The target was the Methylated-DNA-[protein]-cysteine S-methyltransferase DNA binding domain-containing protein from Streptococcus.

Target sequence: MTQSSFIAPEKYAEAIRQIPYGKVVTLADLRAYLGQDDSAPFFSGVATLIVAWSEGDDPMPYWRVLKSGGEVNAKYPGGLEAQRELLEAEGHRIIQKGKTKLRYYVKDYQEKSYLFDVKKNLM

Starting minibinder sequence: MTKKEKLEIKEQTEKEAEEYIKKNYKGGLRDWALRQIKDFKRLFEKLLKKVPGYTKEEVEYIAKYLDNM

Modelled complex:
Amino acid sequence: MTQSSFIAPEKYAEAIRQIPYGKVVTLADLRAYLGQDDSAPFFSGVATLIVAWSEGDDPMPYWRVLKSGGEVNAKYPGGLEAQRELLEAEGHRIIQKGKTKLRYYVKDYQEKSYLFDVKKNLM
Amino acid sequence: MTKKEKLEIKEQTEKEAEEYIKKNYKGGLRDWALRQIKDFKRLFEKLLKKVPGYTKEEVEYIAKYLDNM
Repeated sequence: MTQSSFIAPEKYAEAIRQIPYGKVVTLADLRAYLGQDDSAPFFSGVATLIVAWSEGDDPMPYWRVLKSGGEVNAKYPGGLEAQRELLEAEGHRIIQKGKTKLRYYVKDYQEKSYLFDVKKNLM
Repeated sequence: MTKKEKLEIKEQTEKEAEEYIKKNYKGGLRDWALRQIKDFKRLFEKLLKKVPGYTKEEVEYIAKYLDNM
């Protein structure tokens, strides 16, 4: 019997709250931790944006979630400059690339990667 | 798992996601999210025509492409 691989945006928010100050992950890291099926990979990005834009007073650190290669996600609230400020406040160095289309990257982001505790997720 | 079985999971996941969004979100965020799912369904179908299988490597290619949109 075929089953859905749907993972609610609230589960993404729970995972994102685990990322400590000064650490980052990629969307692929979130998918792997939450068990998002290979056949439906697009929901990590959509779910992350949903929770980034829908959360009220309790900050969920969405800016710690990067695109492939450590690219800063311009679609989060406030755009690239807001994300840069948040990430720099946490000690990250931002690399600026592109002249026509501006892109930001977290320098050496893999050295600052958070490794989710799979045992916690399996509780 | 076969390509057909993976596509069935994808379709069920998309359906459940649409239902969840309709039930739990309102206004511009709801409409934007539903549009993303629709657009990703169309893009995913186009990308599947370019990949002969549903290998780990091909899925990773699609996932990276979608992540960077």

All structures and outcomes described here were predicted by computation, and none was measured in an experiment.

Round 1 made Q36E in the binder's second helix and gave a predicted gain in affinity. Q36 had rested against target V46, whereas E36 only grazed V46 and K75. The new negative charge may have suited that nearby lysine. Binder N68 also gained a hydrogen bond to the backbone of target S68. This variant became the parent, the design on which further edits were made.

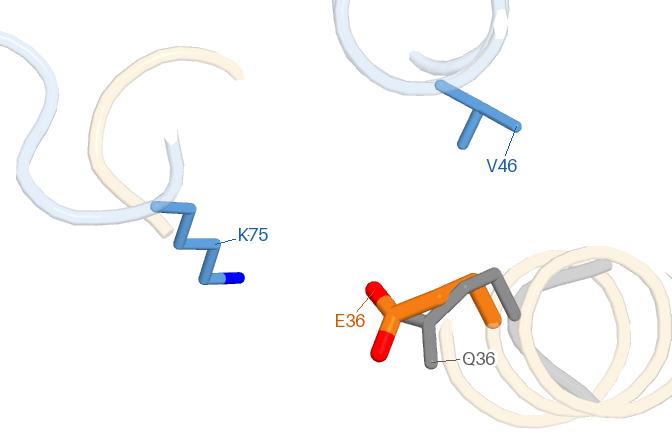
Q36E beside target V46 and K75, with the old side chain gray, the new one orange and target residues blue. Dashes in these pictures mark polar contacts in a single prediction; some don't hold up in repeat predictions, and the text doesn't count them.

Round 2 tried K64I/N68H in helix 3, and predicted binding was reduced. Position 64 only brushed target S68 with either residue. H68 kept the backbone hydrogen bond to target K67 but exchanged the bond to the S68 backbone for one to E71. That trade may have been unfavorable, although the two edits were not separated here. The parent was kept.

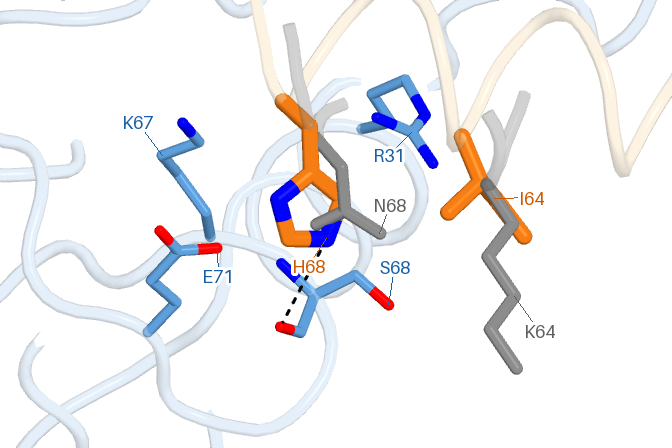
N68H and K64I with target R31, K67, S68 and E71.

In round 3, F40E/V59A improved predicted binding. In helix 2, F40 had lain against target F42 and V46; E40 still met F42 and added a hydrogen bond to the F43 backbone. In helix 3, the smaller A59 largely withdrew from target D38. A carboxylate can satisfy an exposed backbone amide, which plausibly helped, but neither edit was tested alone. Both were carried forward.

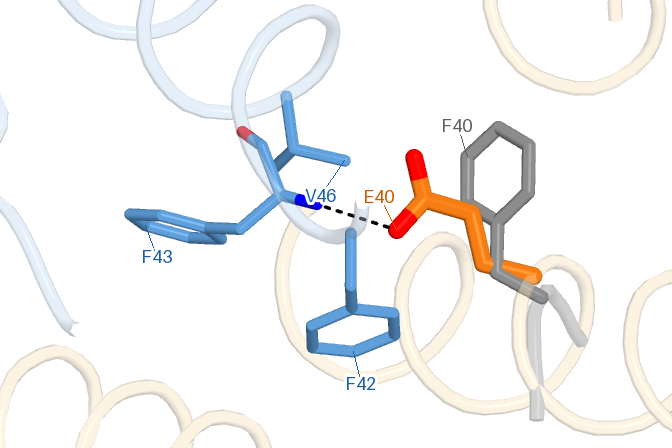
F40E with target F42, F43 and V46.

Round 4 introduced E40W, a predicted loss. Tryptophan covered target F42, G45 and V46 but gave up the bond to the F43 backbone, and binder I21 and I37 lost contact with F43. This target loop appeared to prefer a hydrogen-bond acceptor at position 40 to a large aromatic ring. E40 stayed.

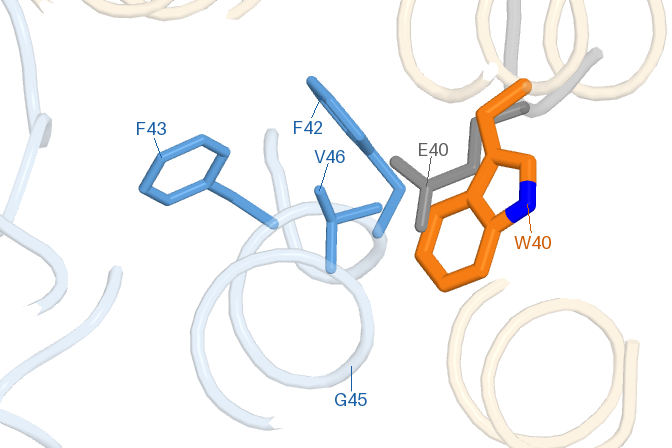
E40W with target F42, F43, G45 and V46.

Round 5 combined M1A/K6I/E16D and left predicted binding unchanged. The binder's first residue lost a marginal contact with target D37. In helix 1, position 6 moved from target S39 to A40 and F42, while the shorter D16 preserved the hydrogen bond to S4 and the contact with F6. Either acid seemed able to serve there. None of the edits was retained.

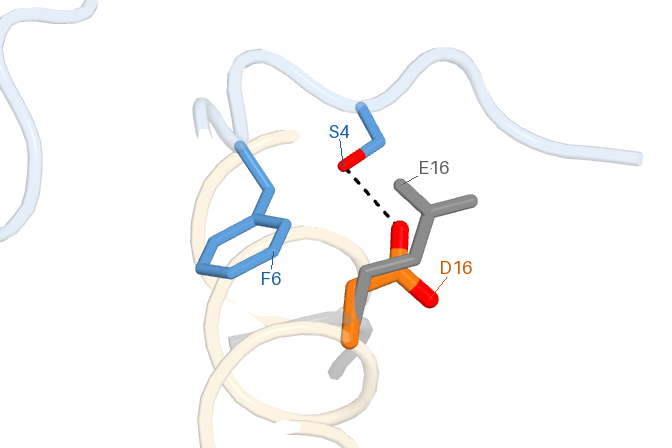
E16D with target S4 and F6.

The round 6 edit, W32F, was expected to enhance affinity. W32, in helix 2, had leaned on target L49; F32 reached both L49 and W53, and binder E36 also settled against L49. The smaller ring probably fitted this hydrophobic face of the target helix more closely. The variant became the new parent.

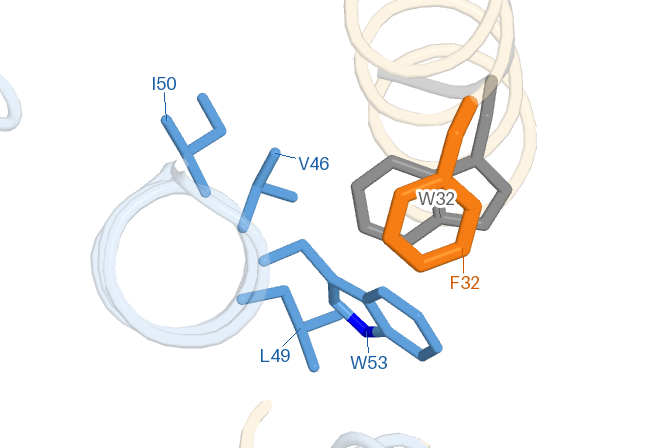
W32F with target V46, L49, I50 and W53.

Round 7 tested K6A alone, with no appreciable change in predicted affinity. The lysine's contact with target S39 gave way to a faint one with P41. Binder I9 and K10 gained contacts along the same loop, while E40 and Y54 lost their hydrogen bonds to its backbone, so gains and losses may have cancelled. The parent stood.

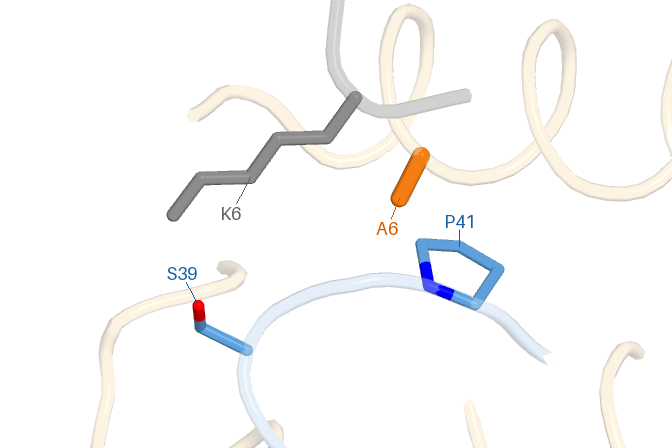
K6A with target S39 and P41.

Round 8 paired Y54F/D67S and produced a large predicted loss. Without its hydroxyl, binder loop residue 54 could no longer bond to the backbone of target S39 and made no lasting contact. In helix 3, S67 gave up the aspartate's salt bridge to target R31 and its contact with L27. Two polar anchors had been removed together, so their shares of the loss were unknown. Both edits were discarded.

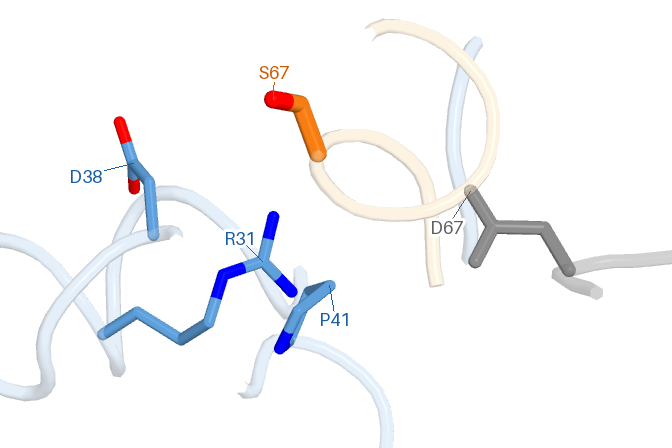
D67S with target R31, D38 and P41, the old binder overlaid on the new pose.

With K64V in round 9, predicted binding was unchanged. Valine, like lysine, only skimmed target S68, as suited a position at the rim of the interface. This tolerance hinted that N68H had been the costlier edit in round 2, though isoleucine at 64 was never tried alone. The parent kept K64.

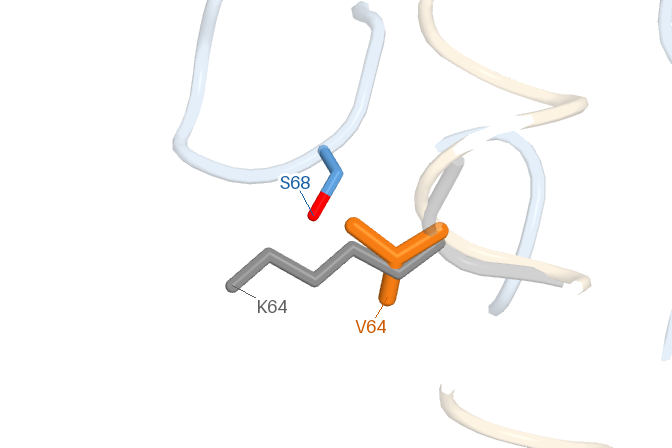
K64V with target S68.

Round 10 made Y20M/A63W, which was expected to reduce affinity. In helix 1, M20 still touched target F6 and P9 but lost A8 and the tyrosine's hydrogen bond to E10. In helix 3, A63 had sat against target P41, whereas W63 also spread over R31, D37, D38, A40 and F42. Binder Y54 lost its bond to target S39, suggesting that the added bulk disturbed the fit along this loop. Either edit could have been responsible, and neither was kept.

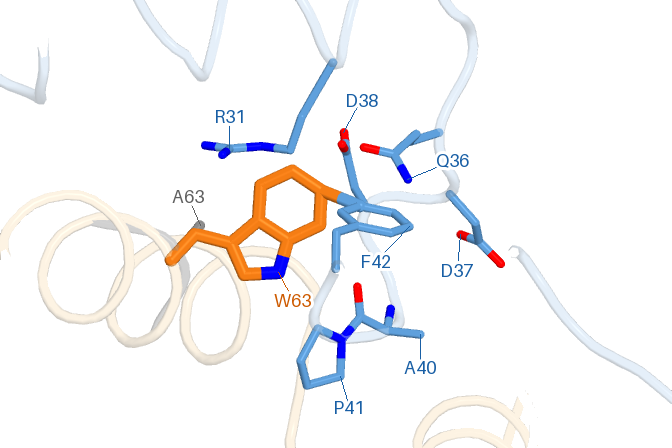
A63W with target R31, D37, D38, A40, P41 and F42.

In round 11, D67Y greatly reduced predicted binding. Tyrosine lay against target L27, R31 and G45 and formed hydrogen bonds to S44 and the F42 backbone, but the salt bridge to R31 was gone. Binder E40 and Y54 also lost their bonds to the target backbone. Together with round 8, this suggested that R31 needed a negatively charged partner, for which extra neutral contacts were no substitute. D67 remained.

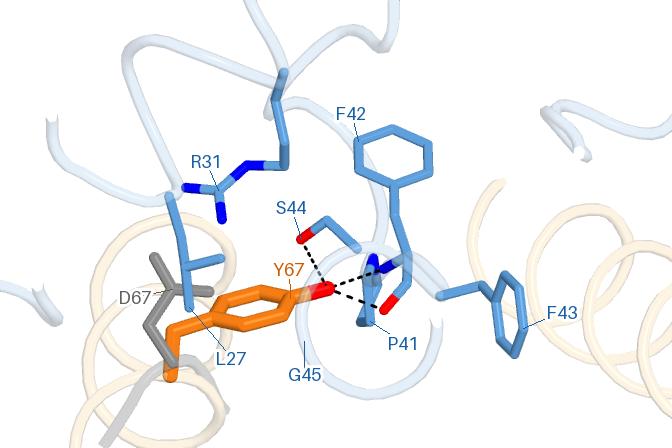
D67Y with target L27, R31, F42, S44 and G45.

Round 12 brought K6A/K41M/Y65E and a predicted gain. In helix 2, K41 had made no stable contact, whereas M41 reached target F42, as did binder I9. A6 left target S39 and only grazed F42, and position 65 in helix 3 stayed off the interface. Since K6A alone had been neutral, a flexible nonpolar side chain against the F42 ring was a plausible explanation, although an indirect effect of Y65E could not be excluded. All three edits entered the parent.

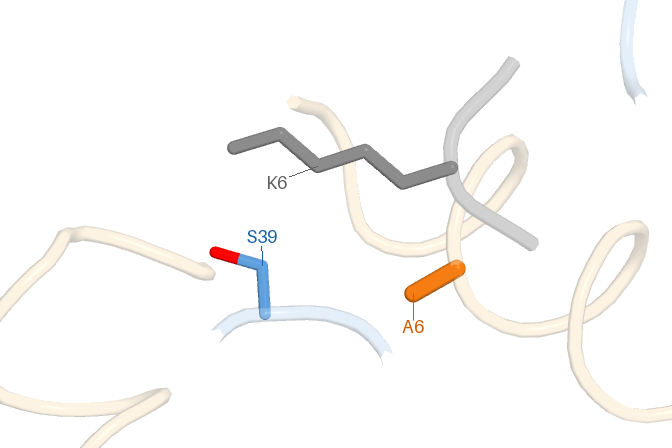
K6A with target S39.

In round 13, F44A left predicted binding unchanged. Alanine at this helix 2 position still touched target F42, as phenylalanine had. The large ring appeared dispensable, perhaps because other binder side chains already surrounded F42. The edit was not adopted.

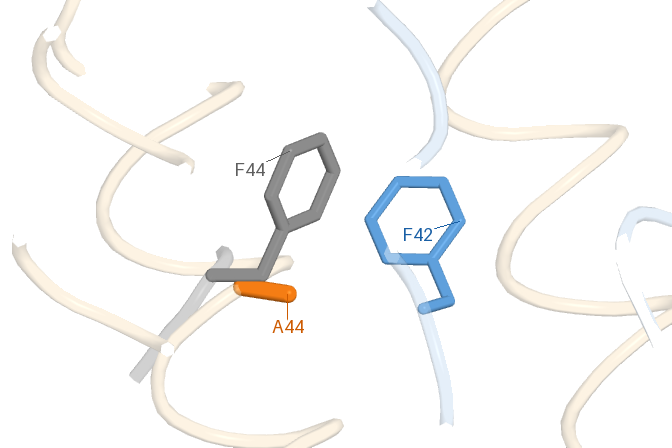
F44A with target F42.

Round 14 tried Q12M/F44V/A59T, resulting in a predicted loss. In helix 1, M12 extended the glutamine's contact with target S4 to T2 and Q3, while binder E8 lost its hydrogen bond to T2. V44 no longer engaged target F42, and T59 met S39 just as alanine had. Either lost interaction might have mattered, but the contacts did not single out a cause. The parent was retained.

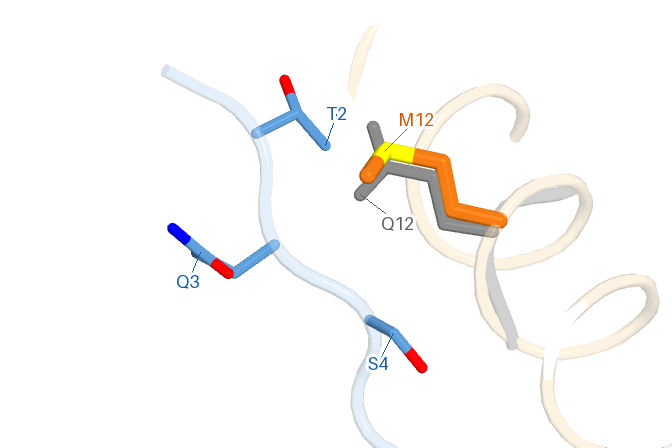
Q12M with target T2, Q3 and S4.

Round 15 placed E8K/K10L/T13I in helix 1, and predicted affinity fell. K8 lost the glutamate's hydrogen bond to target T2, and position 10 shifted from target F42 to F43. I13 touched more of the target than threonine had, but could not reproduce its hydrogen bonds to the side chain and backbone of S5. Broader nonpolar contact apparently failed to repay the lost polar bonds. The edits were dropped.

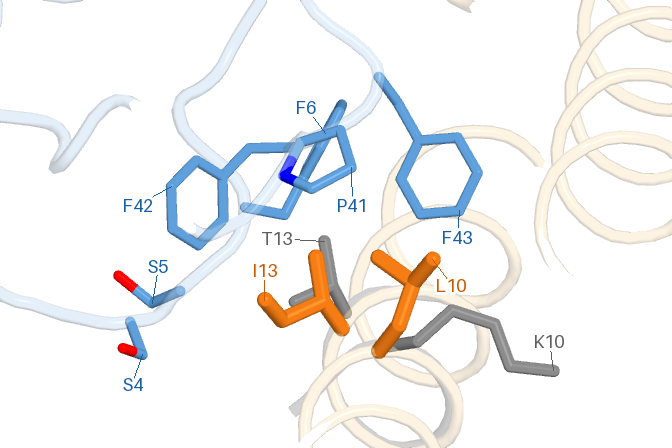
T13I and K10L with target S4, S5, F6, P41, F42 and F43.

In round 16, T13L/A59K was expected to reduce affinity. L13 lay against target S4, S5 and F43 without the hydrogen bonds to S5, and K59 only brushed target D38 and S39, where alanine had rested on S39. Both replacements of T13 had thus accompanied a predicted loss, which pointed to a role for its hydroxyl, although neither was made in isolation. The parent was left as it was.

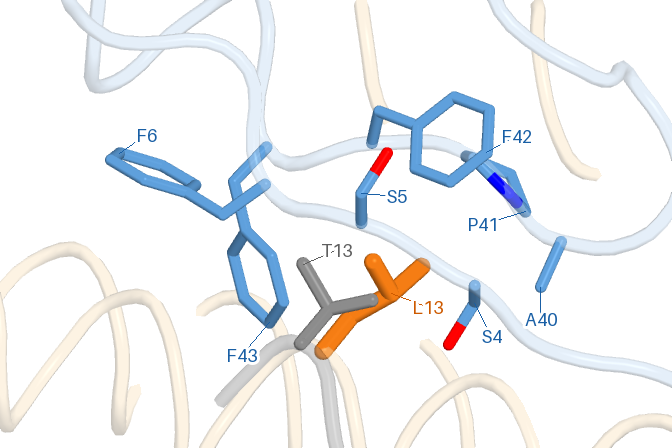
T13L with target S4, S5, F6, A40, P41, F42 and F43.

The best design overall was the parent from round 12, whose predicted binding was far better than that of the start. It carried K6A/W32F/Q36E/F40E/K41M/V59A/Y65E.

Final sequence: MTKKEALEIKEQTEKEAEEYIKKNYKGGLRDFALREIKDEMRLFEKLLKKVPGYTKEEAEYIAKELDNM

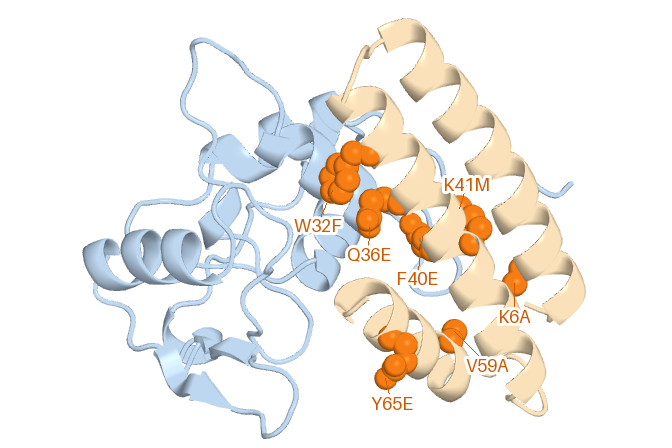
The whole final complex, with the target pale blue, the binder pale orange and the side chains that differ from the start as orange spheres.

Against this target, the predictions favored a hydrophobic center held by specific polar contacts. The clearest preferences were for acidic residues: binder D67 opposite target R31, and E40 at the backbone of target F43. E36 was also favored and formed a salt bridge with target K75 in the final model. Combined edits gave less direct support for hydroxyls at binder T13 and Y54, bonded to target S5 and S39 respectively, and for binder N68 at the backbone of target S68.

The favored nonpolar arrangement placed binder F32 against target L49 and W53, binder M41 against target F42, and binder Y20 against target F6, A8 and P9, with small alanines at binder positions 59 and 63. Binder positions 6 and 64 tolerated change, and 44 accepted alanine. The predictions argued against removing the charge at 67 or placing tryptophan at 32 or 40, and more tentatively against bulk at 63 or a purely nonpolar residue at 13. Side chains that covered more surface at the expense of an existing hydrogen bond or salt bridge repeatedly came with weaker predicted binding.